# Designing a nanobody against an archaeal TATA-box-binding protein

The target is an archaeal TATA-box-binding protein, possibly a single domain of it.

Target sequence: MKRINFRIENIVASANLGMELDLYTLGKKLANVEYEPEQFPGAILKLRNPRASLLLFKNGKIICTGCRTEKEVRKAINQAVAILRKAQKK

Starting nanobody, numbered sequentially like the target: QVQLQESGGGLVQAGGSLRLSCTASGRTSSILAVGWFRQAPGKEREFVATVNSIVGTTDYADSVKGRFTISRDNAKNTVYLQMNSLKPEDTAVYYCAAKLIRNRLSLGRWDYWGQGTQVTVSS

This is the structural model for those sequences.
């Protein structure tokens, strides 16, 4: 029987950042955050390295999509936390 | 790939209650979020409520907070909208919509829509 090769095409991961997110302010301050509550009540943060899309909710829960390895997921979430904490100072 | 069927609409007096259902079929494991929208005659379609299928987060339009509750029954692939303390301004066609999991997310992309169910609230 031939060995079956596979490739991970997408990893969907969730996390809780443990802080509330001001989606309106984030969308105003950050060019890579889109927030249009009339269309969808979450905000989308887009990262390029790793290439990922993160859905952000006001309660601090997030969903990370687009990564292909666990290492990329960890990197994307860590970058997101750093970006969001900096943007929400003051 | 995903089909949505609404039910539970009807005529109700102001102050009354209705429960809408949205049953999903097809590739339901790919659903990221389910939302309810409504459109009154002569008005633009507006967001009502959403529930996220992965993290369970819910959200509501300000006009319905405290009166409407969105919930889900995963065993039935069904999302409910419990509408209490109904007002004449809640009169609309209510639509269920699904947003799919994708590598690149988009705010305005709701991938599948139901046909709508009429809710009429009389005074």

Every structure and binding change here is computed rather than measured, and reflects how a model judges each variant's interface.

## CDR3 along the target's strands and loops

Problem: The first step is L105→A + G108→F. In the binder's CDR3, L105 rests on target I44 and S53 and makes backbone hydrogen bonds to K46 and S53, while G108 makes one to target Q39. Is this variant predicted to outperform the working design, for now the starting nanobody?

Solution: No, it underperforms, and the model cannot place it reliably. Alanine gives up nonpolar surface and phenylalanine may crowd Q39, but either mutation could be responsible.

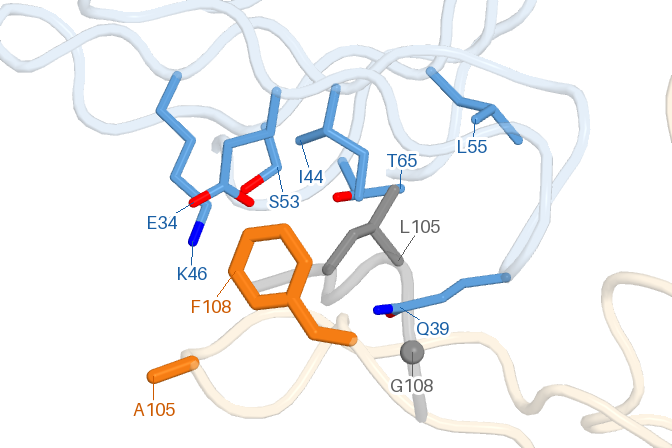
L105→A + G108→F laid onto the earlier pose near target Q39, I44 and S53, with old side chains gray, new ones orange and target residues blue. In every panel, a dashed line is a polar contact in that particular model; the text goes by what most predictions agree on, which may be fewer bonds.

Problem: Is L105→T alone, at that same contact with target I44 and S53, a predicted upgrade for binding?

Solution: No, it's a downgrade, with an uncertain pose. Threonine is shorter and more polar than leucine, so this site probably needs a longer hydrophobic side chain.

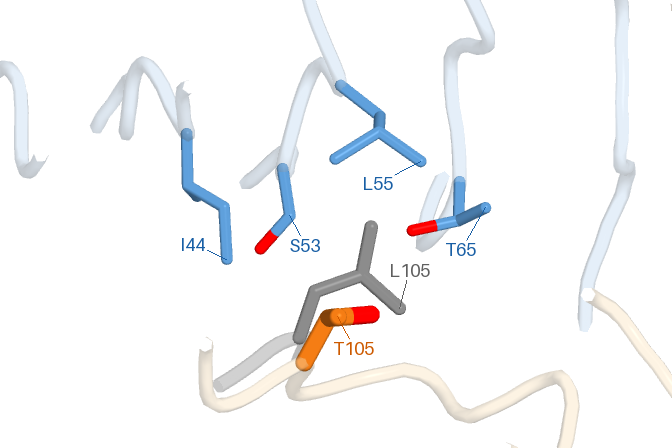
L105→T with target I44, S53 and L55.

Problem: CDR3 residue R104 lies against target R51, two positive charges together. What happens to predicted binding with R104→H?

Solution: It probably deteriorates, and no dependable pose emerges. Histidine is mostly neutral and should ease the repulsion, but its short, rigid ring may fit poorly.

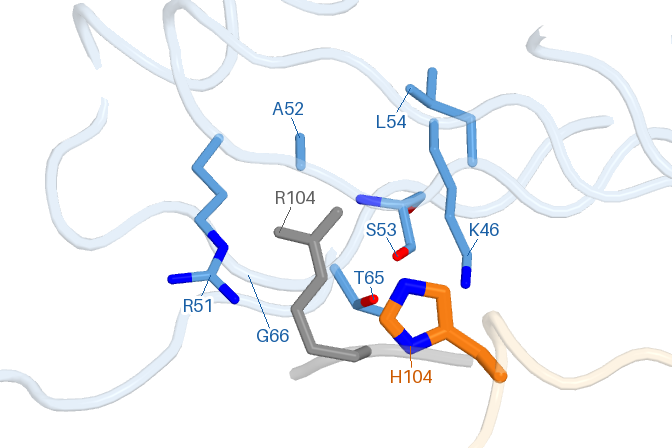
R104→H laid onto the earlier pose near target R51, S53 and T65.

Problem: CDR3 residue W110 leans on target F40 and hydrogen-bonds to the Q39 backbone. Does W110→R outperform the working design in predicted binding?

Solution: No, it underperforms, and its placement is unclear. Arginine can donate hydrogen bonds too, but likely cannot replace the broad aromatic surface against F40.

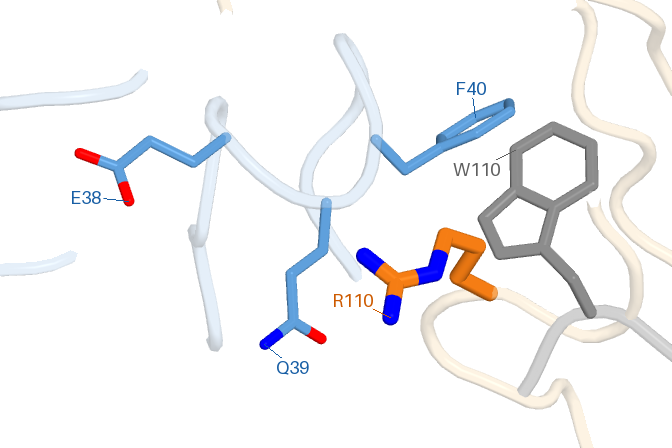
W110→R with target E38, Q39 and F40.

Problem: CDR3 residue L107 nestles among target E34, Y35, E36, F40, A43 and I44. Is L107→M an expected upgrade for binding?

Solution: No, it's a sideways move, so leucine stays. Methionine keeps all those neighbours except Y35, suggesting that a similar hydrophobic volume serves about as well.

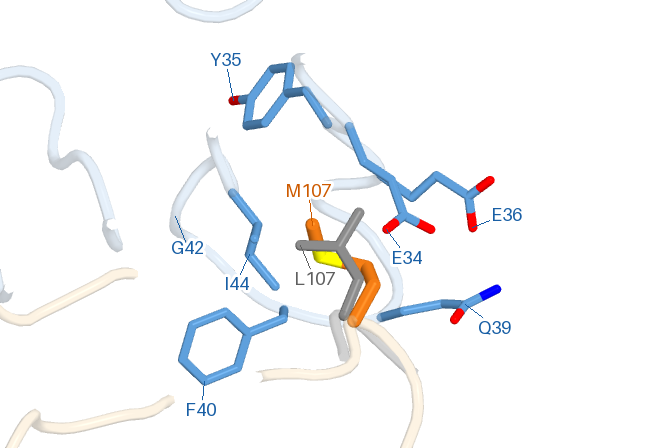
L107→M with target E34, Y35, E36, F40 and I44.

## Around target F40, F57 and V12

Problem: Binder L32 in CDR1 touches target I63, and K99 in CDR3 lies along target F40. What happens to predicted binding with L32→F + K99→R?

Solution: It probably deteriorates, and the model finds no convincing arrangement. Both mutations add bulk and might crowd the interface, but this step cannot separate their effects.

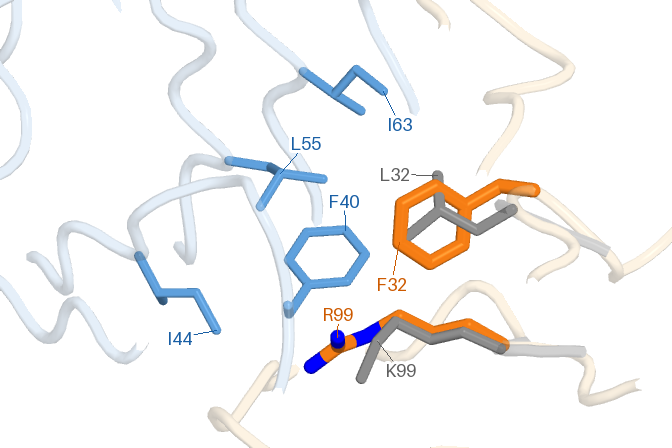
L32→F + K99→R with target F40, L55 and I63.

Problem: The binder's T57, in CDR2, sits against the target's F57. Is T57→S predicted to outperform the working design?

Solution: No, it underperforms, leaving the pose in doubt. Serine keeps the hydroxyl but lacks the methyl group, which may pack on the ring or steady the binder's backbone.

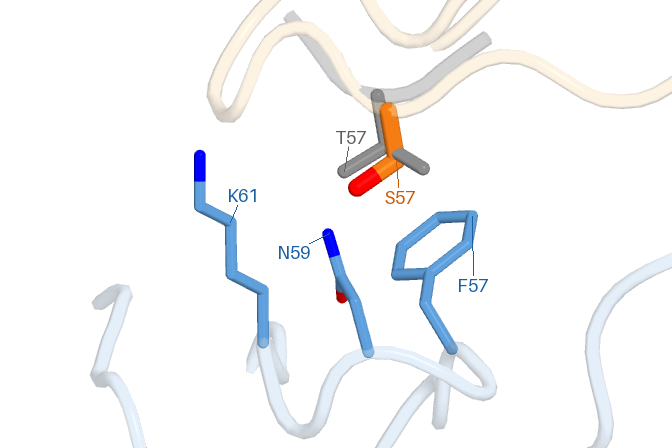
Binder T57→S with target F57, N59 and K61.

Problem: Binder L107 still fills the site between target E34, Y35, E36, F40, A43 and I44. Is L107→I a predicted upgrade?

Solution: No, it's another sideways move, and is not kept. Isoleucine loses the Y35 contact, and binder G108 loses its hydrogen bond to Q39. The remaining contacts survive, so exact shape seems to matter little here.

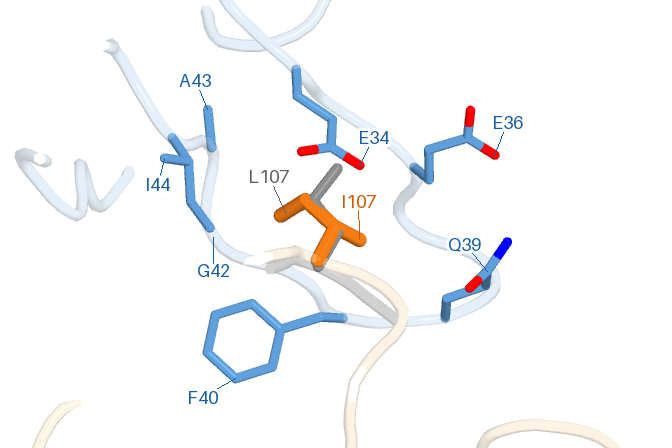
L107→I with target E34, Q39, F40 and I44.

Problem: CDR3 residue I101 only grazes target N10 and V12. What happens to expected binding with I101→F?

Solution: It probably deteriorates, with no trustworthy pose. So faint a contact doesn't explain the loss, though a ring might disturb the shape of CDR3.

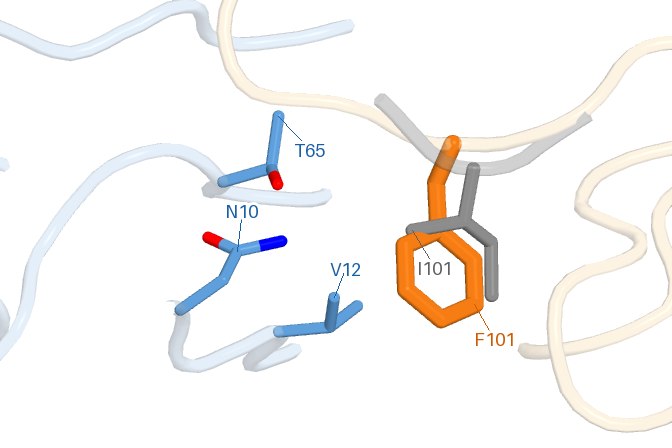
I101→F with target N10, V12 and T65.

Problem: Does I101→P, at the same light contact with target N10 and V12, outperform the working design in the predictions?

Solution: No, it underperforms, again without a settled pose. Proline restricts the backbone and removes an amide hydrogen. Taken together, the two substitutions suggest that isoleucine helps shape the binder's loop.

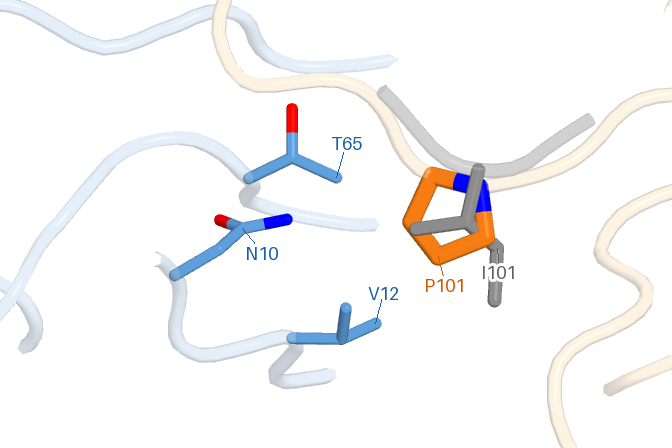
I101→P with target N10, V12 and T65.

## The middle of CDR3

Problem: Binder R104 still sits against the like-charged target R51. Is R104→M a predicted upgrade for binding?

Solution: Yes, it's an upgrade, and it becomes the working design. M104 packs against target L55, I63 and T65, although backbone hydrogen bonds from binder R102 to T65 and binder L105 to K46 disappear. Since histidine fared worse, removing the charge is probably not enough. A flexible, nonpolar chain that reaches these strands seems to matter.

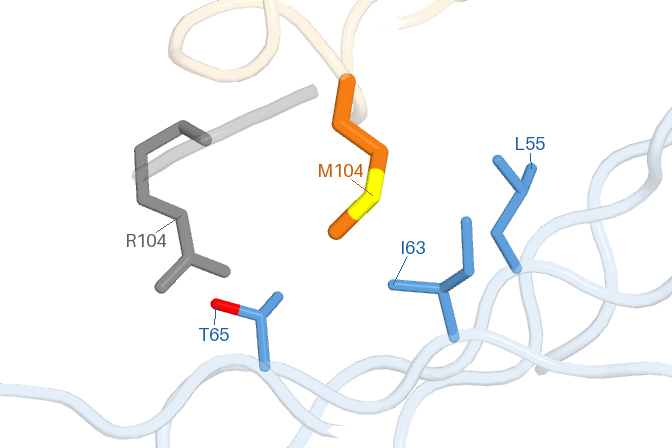
R104→M with target L55, I63 and T65, the old binder laid onto the new pose.

Problem: Binder L107 now contacts target E34, Y35, E36, F40 and I44. What happens to predicted binding with L107→A?

Solution: It probably deteriorates sharply, and the model cannot seat the binder with confidence. Methionine and isoleucine were tolerated, so the likely cause is the space left empty by alanine's lone methyl group.

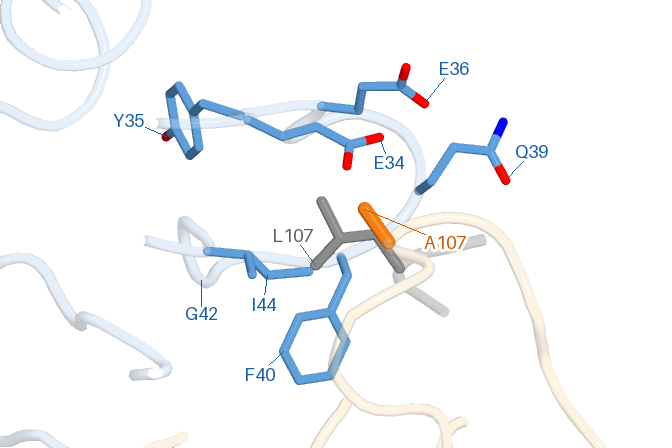
L107→A with target E34, Y35, E36, F40 and I44.

Problem: Binder M104 lies across target L55, I63 and T65. Is M104→F expected to outperform the working design?

Solution: No, it underperforms badly, with no reliable pose. Hydrophobicity alone appears insufficient. Like histidine, phenylalanine has a rigid ring, which may not fit where methionine can bend.

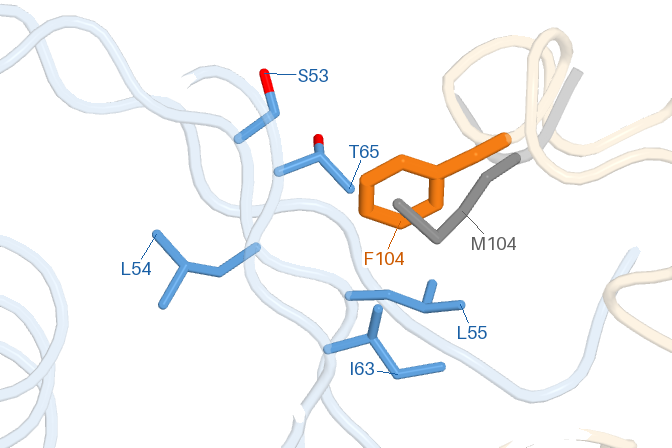
M104→F with target L55, I63 and T65.

## CDR1 and CDR2 beside target F40, P41 and F57

Problem: Binder A33 in CDR1 touches target F40. Is A33→L a predicted upgrade for binding?

Solution: No, it's a steep downgrade, and the pose becomes uncertain. Alanine already reaches the ring, so leucine may collide with it or with the binder's own nearby residues.

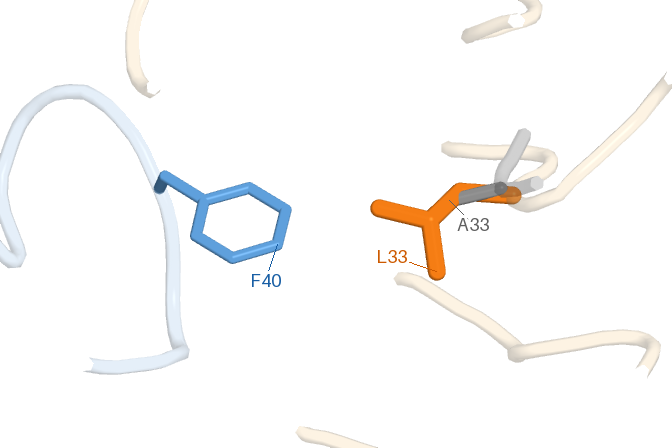
A33→L with target F40.

Problem: CDR2 residue V55 packs against target F57, K61 and I63, and makes a backbone hydrogen bond to K61. What happens to predicted binding with V55→R?

Solution: It probably deteriorates a great deal, and no clear placement is found. Arginine would bring a long, positive side chain onto a largely nonpolar patch beside a lysine, a likely mismatch in both size and charge.

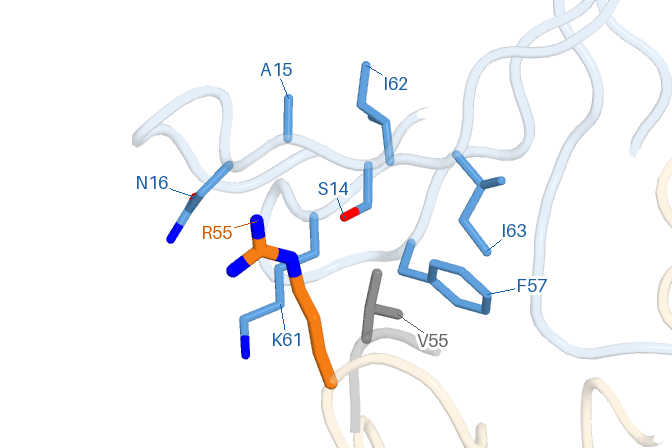
V55→R laid onto the earlier pose near target F57, K61 and I63.

Problem: CDR2 residue T50 rests on target P41. Does T50→S outperform the working design in predicted binding?

Solution: Yes, it outperforms, and is carried forward with M104. S50 only brushes P41, so added contact is not the explanation. Losing the methyl group may give the target's F40 and P41 more room to settle.

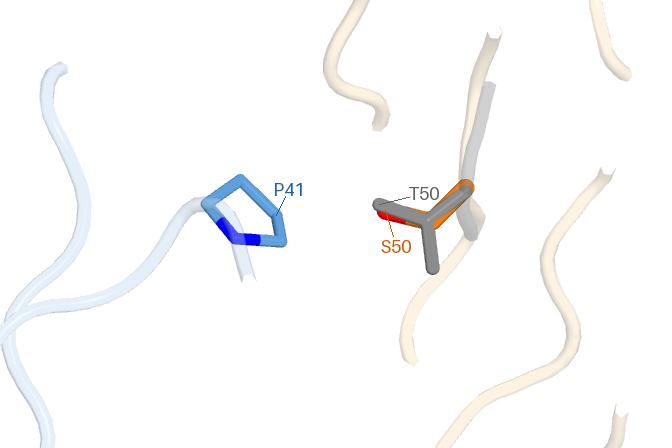
T50→S with target P41.

Problem: Binder L32 now just skims target L55 and I63, while N52 in CDR2 touches target F57. Is L32→F + N52→I a predicted upgrade?

Solution: Yes, it's an upgrade, and both mutations join the working design. F32 packs on L55 and I63, and I52 spans F40 and F57. Binder M104 also gains target V12, while binder T57 loses its contact with K61. Fuller cover of the hydrophobic surface is the likely reason, but neither mutation can be credited alone, and L32→F was earlier part of a pair that fared worse.

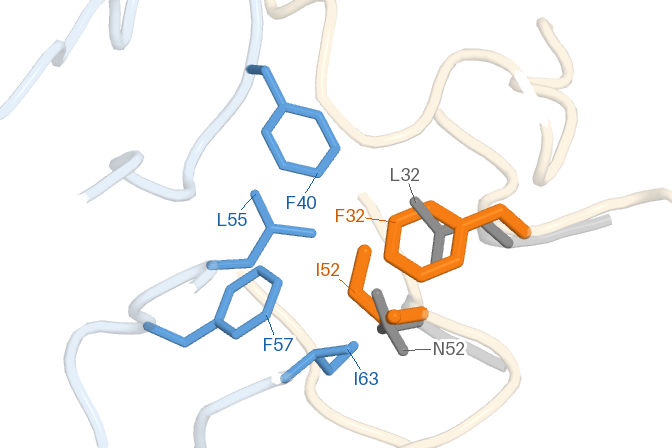
L32→F + N52→I with target F40, L55, F57 and I63.

Problem: Binder A33 is now only in faint contact with target F40. What happens to expected binding with A33→M?

Solution: It probably deteriorates severely, with no credible pose. Flexible methionine fares poorly just as leucine did, suggesting that a light contact here does not mean spare room.

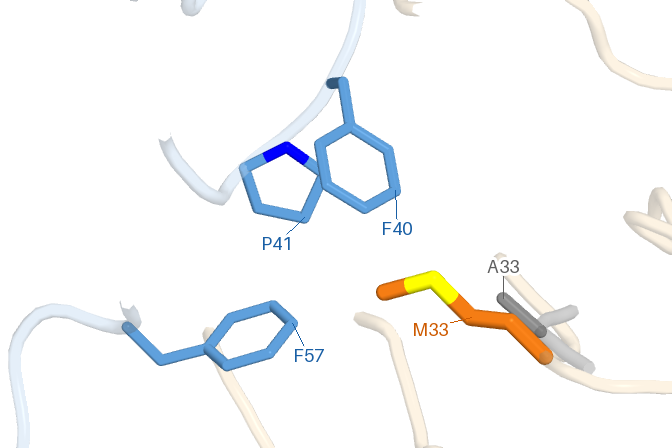
A33→M with target F40, P41 and F57.

Problem: CDR2 residue G56 has no consistent contact with the target. Is G56→D predicted to outperform the working design?

Solution: Yes, it outperforms, and is kept. D56 comes just within reach of target N59 and K61. Its negative charge may complement the lysine, but no salt bridge is modelled, so that explanation is tentative.

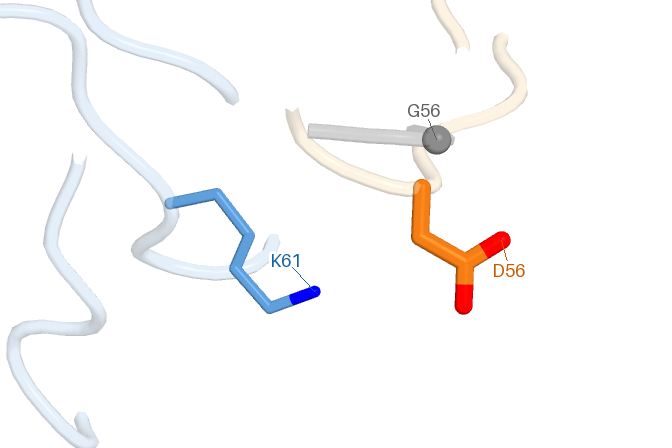
G56→D with target K61.

## What the target asks of a binder

The best design overall carries L32→F + T50→S + N52→I + G56→D + R104→M. It has a confidently modelled interface and is predicted to bind far better than the starting nanobody.

Final sequence: QVQLQESGGGLVQAGGSLRLSCTASGRTSSIFAVGWFRQAPGKEREFVASVISIVDTTDYADSVKGRFTISRDNAKNTVYLQMNSLKPEDTAVYYCAAKLIRNMLSLGRWDYWGQGTQVTVSS

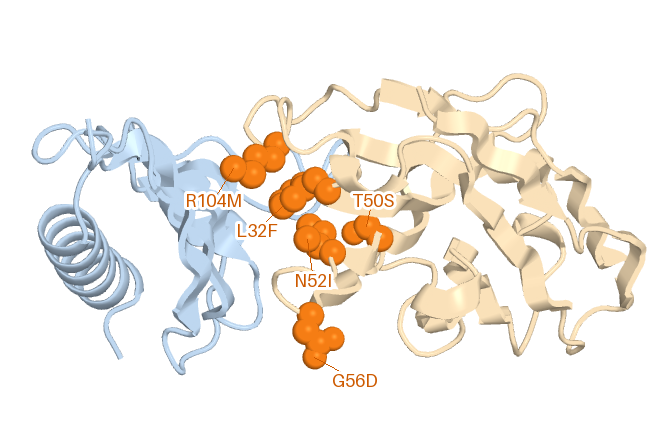
The whole final complex, with the target pale blue, the binder pale orange and side chains that differ from the start as orange spheres.

The predictions favor well-fitted hydrophobic cover of the target's strands. Binder position 104 suits a flexible methionine across target V12, L55, I63 and T65, and position 105 suits leucine against I44, S53 and L55. Binder F32 and I52, favored as a pair, extend that cover from L55 and I63 to F40 and F57. Compact V55 and the methyl-bearing T57 complete the binder's contact with target F57.

Around the target's loop from E34 to G42, the predictions favor a sizeable nonpolar side chain at binder position 107, whether leucine, isoleucine or methionine. They also favor tryptophan at 110 against F40, which joins binder G108 in hydrogen-bonding to Q39. Small residues do best at binder positions 33 and 50, facing F40 and P41. At the edge, aspartate at 56 is favored near target K61, and isoleucine is best left at 101.

The predictions disfavor rings or arginine at binder position 104, arginine at 55 or 110, shorter side chains at 57, 105 or 107, and extra bulk at 33. On this target, nonpolar surface appears to help only where its size and shape fit the space available.